Biochemist: The target is a ketosteroid isomerase-like protein from Actinomycetota: MATIPADRTDPDVALVLACYEAYARGDIDAAVAALHPDVEWIEPEEFPGGGRRTGPAAVAQYLRDSHALWRELTSEPTPYRRGEEIVIVHRIHGRLADGTPHEMTAADVFTLRHGRVVRMHAYADPADVL

The starting antibody Fv, numbered sequentially along each chain, is: VH: QVQLQESGPGLVKPSETLSLTCTVSGFSPKWFPLHWVRQAPGKGLEWLGVIITEGETIYNTPFTSRLTISVDTSKNQFSLKLSSVTAADTAVYYCARESFFLLTHWGQGTLVTVSS VL: EIVLTQSPDFQSVTPKEKVTITCRASQSVLILLHWYQQKPDQSPKLLIKHATSLFSGIPSRFSGSGSGTDFTLTINSLEAEDAATYYCQQAFSYPLTFGQGTKLEIK

This is the structural model for those sequences.
Amino acid sequence: MATIPADRTDPDVALVLACYEAYARGDIDAAVAALHPDVEWIEPEEFPGGGRRTGPAAVAQYLRDSHALWRELTSEPTPYRRGEEIVIVHRIHGRLADGTPHEMTAADVFTLRHGRVVRMHAYADPADVL
Amino acid sequence: QVQLQESGPGLVKPSETLSLTCTVSGFSPKWFPLHWVRQAPGKGLEWLGVIITEGETIYNTPFTSRLTISVDTSKNQFSLKLSSVTAADTAVYYCARESFFLLTHWGQGTLVTVSS
Amino acid sequence: EIVLTQSPDFQSVTPKEKVTITCRASQSVLILLHWYQQKPDQSPKLLIKHATSLFSGIPSRFSGSGSGTDFTLTINSLEAEDAATYYCQQAFSYPLTFGQGTKLEIK
Repeated sequence: MATIPADRTDPDVALVLACYEAYARGDIDAAVAALHPDVEWIEPEEFPGGGRRTGPAAVAQYLRDSHALWRELTSEPTPYRRGEEIVIVHRIHGRLADGTPHEMTAADVFTLRHGRVVRMHAYADPADVL
Repeated sequence: QVQLQESGPGLVKPSETLSLTCTVSGFSPKWFPLHWVRQAPGKGLEWLGVIITEGETIYNTPFTSRLTISVDTSKNQFSLKLSSVTAADTAVYYCARESFFLLTHWGQGTLVTVSS
Repeated sequence: EIVLTQSPDFQSVTPKEKVTITCRASQSVLILLHWYQQKPDQSPKLLIKHATSLFSGIPSRFSGSGSGTDFTLTINSLEAEDAATYYCQQAFSYPLTFGQGTKLEIK
């Protein structure tokens, strides 16, 4: 399966991108609104709070904790398709709570069913999915 | 496998510039913050600085006037230059890859001796 | 900058004993505190991430505890290969800083 740039007018791609916009502004309720009640959410062990969690409430708590590490945050998601999966290469940059500049990039792989996110698996190295 | 390897001259004369290269494999330097850390003989670890994925650098305060960290992603290399060295700069120099402040992979280290 | 003070600086230990090393931060670093092991002539090796979480491939005799300013690394039944220098490192703010190190030697 080749990984190719995604069509941003695709409704599923637009929905996923809207979740990143909501996260960036700190609207965590909006960021998790499209998650399936049984969503699997997998973060790399390298990240604070890394590991597997299930359901929108657990994901919301993780996203609040993650967002709280930043004083300023800019989210730059770039969407790709890999078969039925949407791959987001996500660059985050800004300032941590002490004002120190920082940035990171990860790759987030989304699986959707009927307009709901059923699985997200984030990778610390984008080369593992691209 | 993720690997980092430091290289450069083992002996540098006082007042000259120490120049090291870290060659990486198994990952692209464009997606990870890359750090330099040193250790003087018999002493502890000292963080020198980092280059983040868009080329911005942050240096430890004592080194801000002497230290340059740069990256060449097309060659899978990043480098350190430390100007105006003295005997106090004698150390093993390590390069390391970060994932969200976690230094998960380190090079083997290279000893640099500053001596006349 | 955040100063990390380890205790003890040095300890001579007997195999199978429980060993405790402490790290105190000059201000809160939340859980952003890591532990490394360094054997002679080797680079540092990550043991414990985020104060308490064992890194992949590290034996379960190692554990970490604490948050805020006070942290502990425990080796629960020391083995001979655990003779090394141990460092804590904070990741809360730049500059990143390390404790001064704790050297463990076998009696």

Structural biologist: Every structure and binding outcome here is computed, and none is measured.

Biochemist: The first step is VH F100L. What does that phenylalanine touch, and how does leucine compare?

Structural biologist: VH Phe100, in CDR-H3, rests against the target's Phe47, Pro48, Leu69 and Met104. The mutation is predicted to destabilize the complex, so the starting design remains the reference, our best so far. Leucine keeps target Phe47 and Met104 but trades Pro48 and Leu69 for Pro44, Glu46 and Ala124. Its branched shape may suit this spot less well than a flat ring.

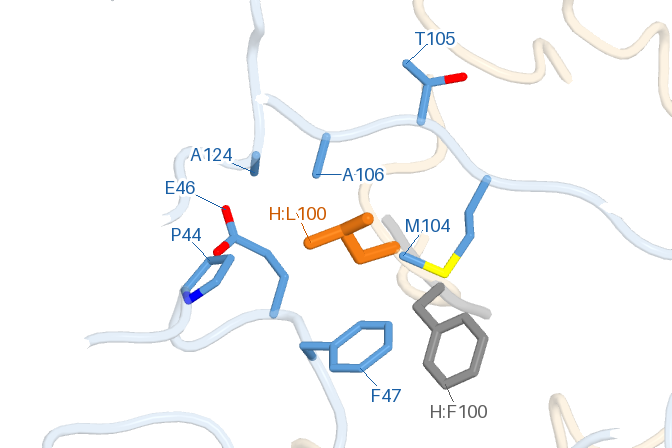
VH F100L, with the old side chain gray, the new one orange and target residues, including Phe47 and Met104, blue. Here and below, any dashes link polar atoms that lie close in one sampled model; the discussion ignores those that don't recur across predictions.

Biochemist: What about VH F32I, in CDR-H1?

Structural biologist: The ring lies on target Ala124 and Asp125. Isoleucine is predicted to destabilize the complex. It touches only Asp125, and elsewhere VH Glu54 loses its salt bridge to target Arg91. The broader ring probably covers this loop better.

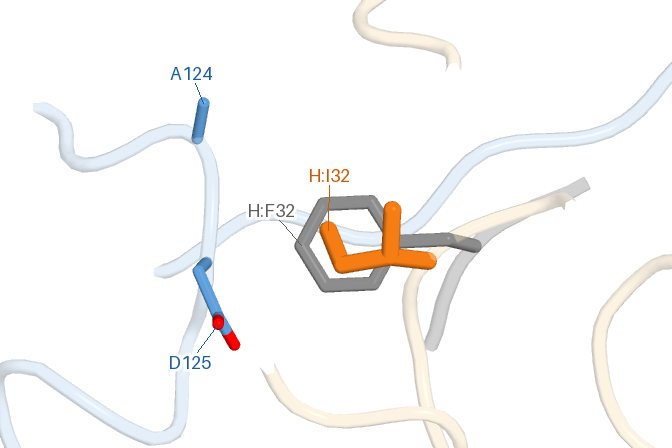
VH F32I beside target Ala124 and Asp125.

Biochemist: And VH T53L, in CDR-H2?

Structural biologist: Threonine hydrogen-bonds to target Glu103 through both backbone and side chain. Predicted stability is about the same with leucine, so the reference stays. The backbone bond survives, and new packing against target Arg91 may offset the lost hydroxyl.

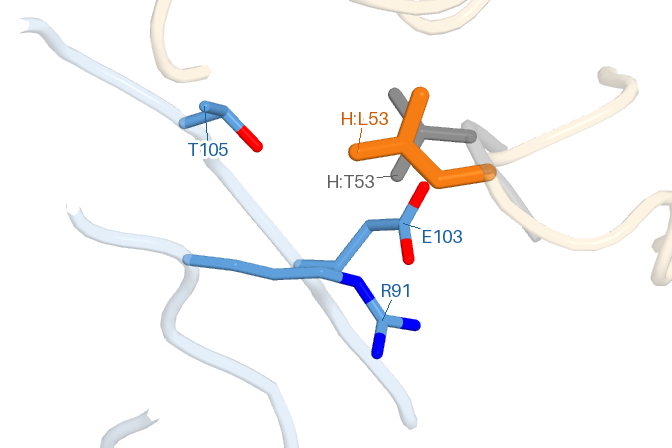
VH T53L with target Arg91, Glu103 and Thr105.

Biochemist: How does VH W31D fare?

Structural biologist: This CDR-H1 tryptophan covers target Thr105, Pro126 and Leu130. Replacing it is predicted to destabilize the complex. Aspartate makes no lasting contact, and is probably too short and polar for this largely nonpolar patch.

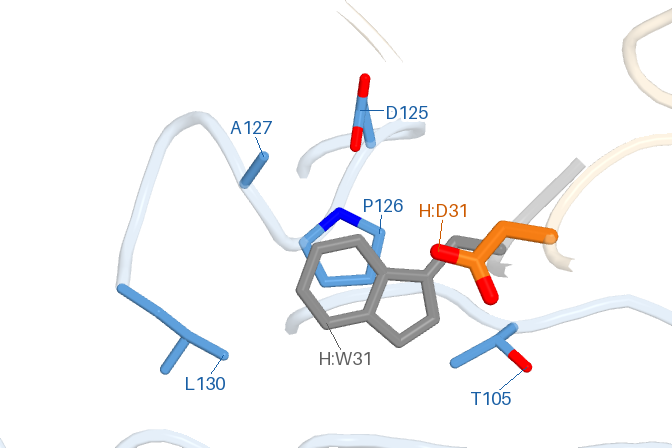
VH W31D near target Thr105, Pro126 and Leu130.

Biochemist: What happens with VL F92L, in CDR-L3?

Structural biologist: The phenylalanine only grazes target Asp98. This step is predicted to stabilize the complex and gives the new reference. Leucine brushes target Leu96, Asp98 and Thr100, while VL Lys49 loses its salt bridge to target Glu45. The smaller side chain may settle more easily against the loop, though such light contacts are thin evidence.

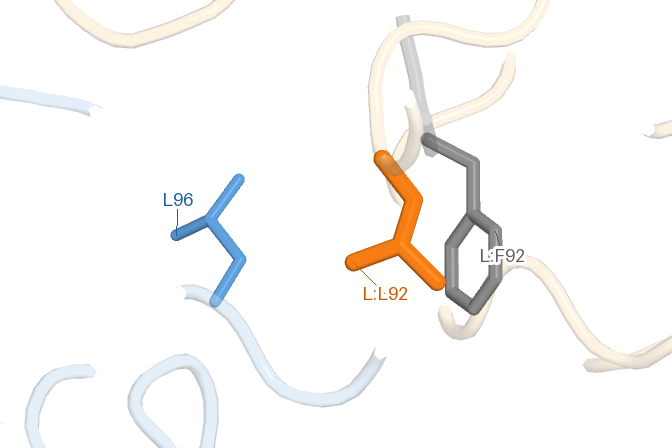
VL F92L beside target Leu96.

Biochemist: With VL Leu92 in place, what does VH F27Y do?

Structural biologist: VH Phe27, in CDR-H1, just reaches target Asp125. The added hydroxyl is predicted to destabilize the complex. Tyrosine has no persistent target contact, VH Trp31 shifts from target Val89 toward Ala127 and Leu130, and VH Ser99 leaves target Glu46. The mutation may alter how the loops sit.

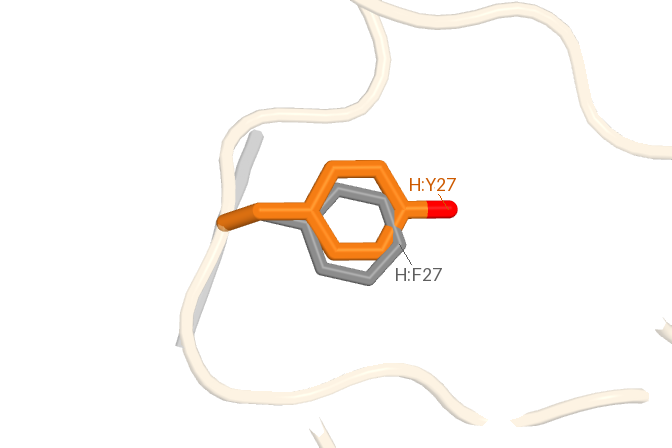
VH F27Y, with the old binder laid onto the new pose and no target residue close enough to draw.

Biochemist: And VL S93T?

Structural biologist: This CDR-L3 serine touches target Asp98 and hydrogen-bonds to it. Threonine is predicted to destabilize the complex. The contact remains but the bond disappears, perhaps because the extra methyl turns the hydroxyl away from the carboxylate.

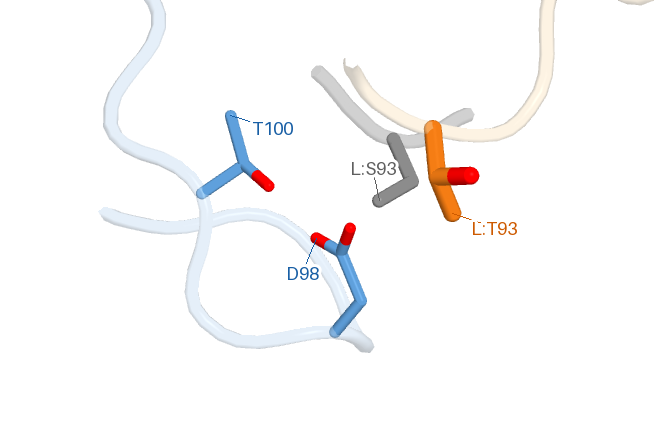
VL S93T with target Asp98 and Thr100.

Biochemist: What about VH R97A, at the base of CDR-H3?

Structural biologist: The arginine has no sustained contact with the target. Its replacement is predicted to destabilize the complex greatly. Alanine makes no contact either, so the interface doesn't explain the result. Arginine may support the loop's shape or complement the acidic target surface from a distance.

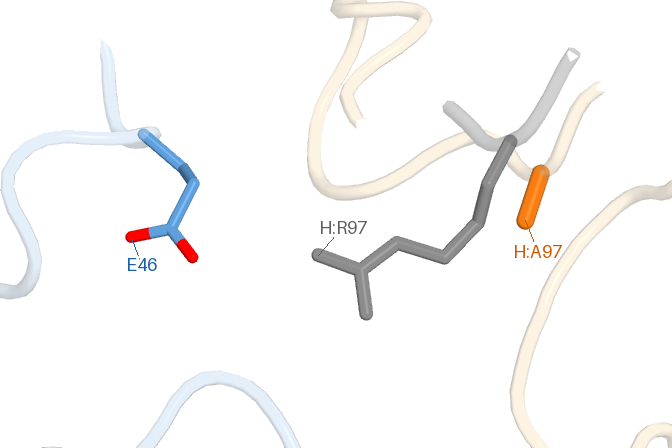
VH R97A with target Glu46.

Biochemist: How does VH I52T compare?

Structural biologist: The isoleucine, in CDR-H2, sits against target Glu103. Threonine is predicted to stabilize the complex greatly, and it joins VL Leu92 in the reference. It still touches Glu103, and a smaller, polar group plausibly suits that charged neighbor. Elsewhere, VH Phe101 reaches target Trp70, and target His102 hydrogen-bonds to the VL Leu92 backbone instead of VH Glu98 and VL Tyr94. Some of the gain may come from this wider rearrangement.

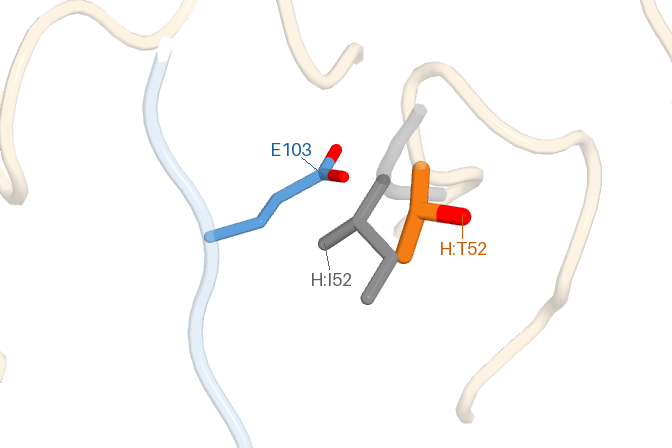
VH I52T beside target Glu103.

Biochemist: On that background, what does VH F100G do?

Structural biologist: The ring now contacts target Phe47, Pro48 and Met104. Removing it is predicted to stabilize the complex, and glycine is carried forward. It only skims those residues and target Glu46, but VH Ser99 gains a hydrogen bond to Glu46, VL Lys49 also touches it, and VH Phe101 reaches target Pro48. Glycine may give its neighbors room and flexibility that leucine would not, although the leucine variant has a different background.

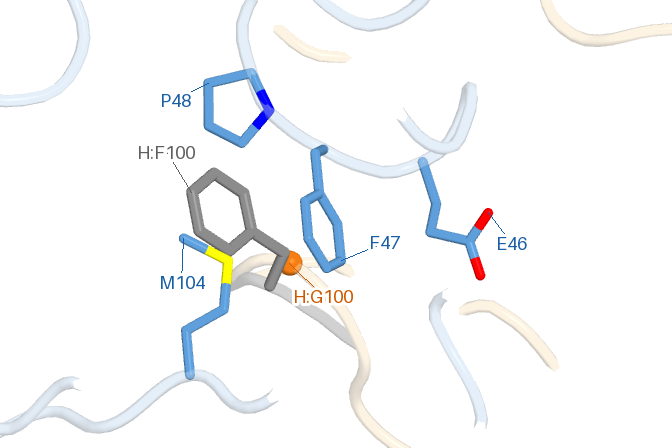
VH F100G among target Glu46, Phe47, Pro48 and Met104.

Biochemist: What about VL S56Y, in CDR-L2?

Structural biologist: Serine makes glancing contact with target Glu45. The mutation is predicted to leave stability essentially unchanged and isn't kept. Tyrosine's contact is just as faint, suggesting a peripheral position where a ring adds little.

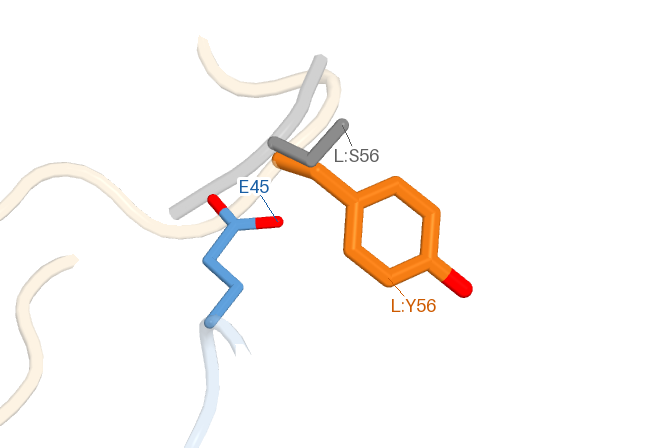
VL S56Y near target Glu45.

Biochemist: And VL Y94H, in CDR-L3?

Structural biologist: Tyrosine leans on target Thr100 and His102. The prediction is roughly neutral, so the reference holds. Histidine still touches His102 and forms hydrogen bonds with target Thr100 and the Pro101 backbone, which may compensate for the smaller ring.

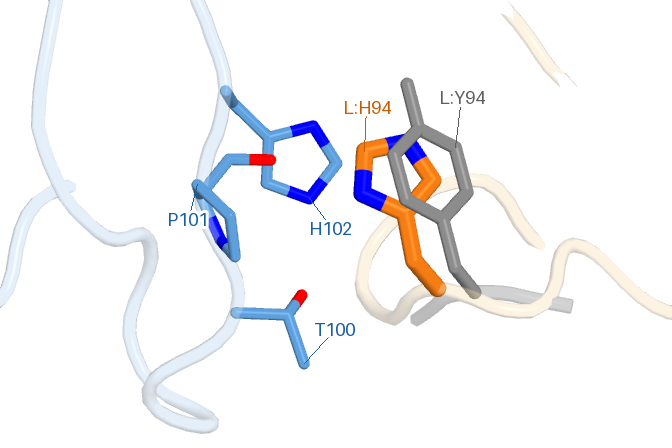
VL Y94H with target Thr100, Pro101 and His102.

Biochemist: How does VH E54D fare?

Structural biologist: This CDR-H2 glutamate lies against target Arg91 and forms a salt bridge with it. Aspartate is predicted to leave the complex about as stable, and isn't adopted. The bridge persists, which may be what matters most, although the shorter side chain loses its packing and sits near the like charge of target Glu103.

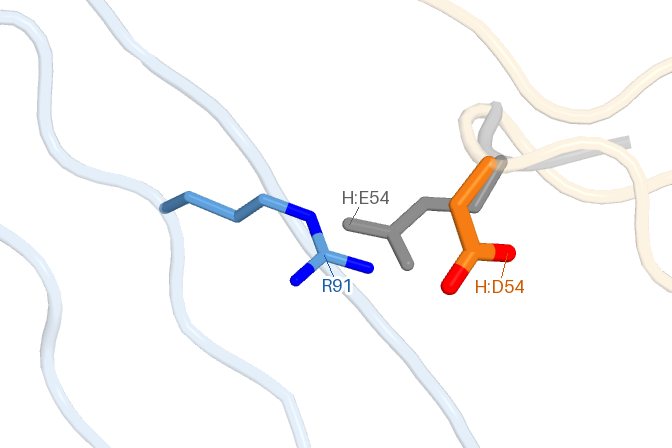
VH E54D beside target Arg91.

Biochemist: What happens with VL F55L, in CDR-L2?

Structural biologist: The ring rests on target Glu45. No appreciable change in stability is predicted, and phenylalanine stays. Leucine loses that contact, and VL Lys49 loses its hydrogen bond to the Glu45 backbone, so these interactions seem to contribute little.

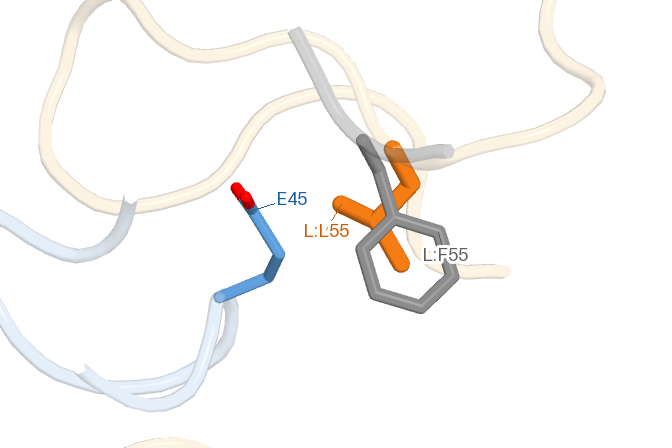
VL F55L near target Glu45.

Biochemist: Which design is best overall?

Structural biologist: The one combining VL F92L, VH I52T and VH F100G, which together are predicted to stabilize the complex greatly relative to the start: VH: QVQLQESGPGLVKPSETLSLTCTVSGFSPKWFPLHWVRQAPGKGLEWLGVITTEGETIYNTPFTSRLTISVDTSKNQFSLKLSSVTAADTAVYYCARESGFLLTHWGQGTLVTVSS VL: EIVLTQSPDFQSVTPKEKVTITCRASQSVLILLHWYQQKPDQSPKLLIKHATSLFSGIPSRFSGSGSGTDFTLTINSLEAEDAATYYCQQALSYPLTFGQGTKLEIK

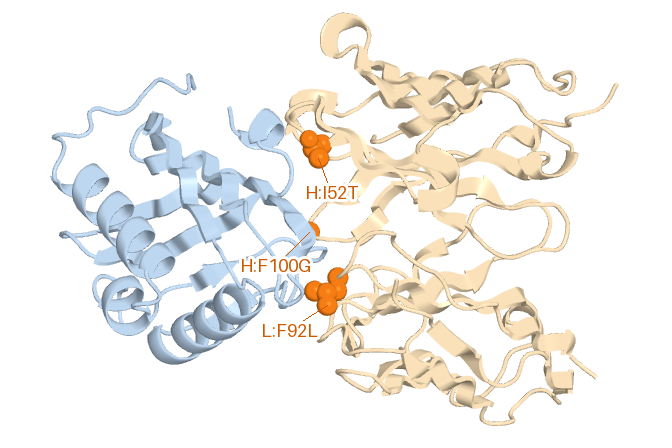
The whole final complex, with the target pale blue, the binder pale orange and the side chains that differ from the start as orange spheres.

Biochemist: So what does this target want from a binder?

Structural biologist: The predictions favor aromatic rings in CDR-H1, with VH Trp31 over target Val89, Thr105, Pro126 and Leu130, and VH Phe32 on target Ala124 and Asp125. In CDR-H3 they favor glycine at VH 100. Its neighbor VH Phe101 spans target Pro48, Trp70, Leu96, His102 and Met104, though no mutation tests that ring. CDR-H2 does best with a small, polar threonine at VH 52 beside target Glu103, and either acidic residue at VH 54 can pair with target Arg91. In CDR-L3, the preference is for leucine at VL 92 against target Leu96, and serine at VL 93 bonding to target Asp98.

VH 53 and VL 55, 56 and 94 each tolerate the one substitution tried. The predictions argue against aspartate at VH 31, isoleucine at VH 32, leucine at VH 100 and threonine at VL 93. They also favor keeping VH Phe27 and especially VH Arg97, even though these have little or no contact with the target.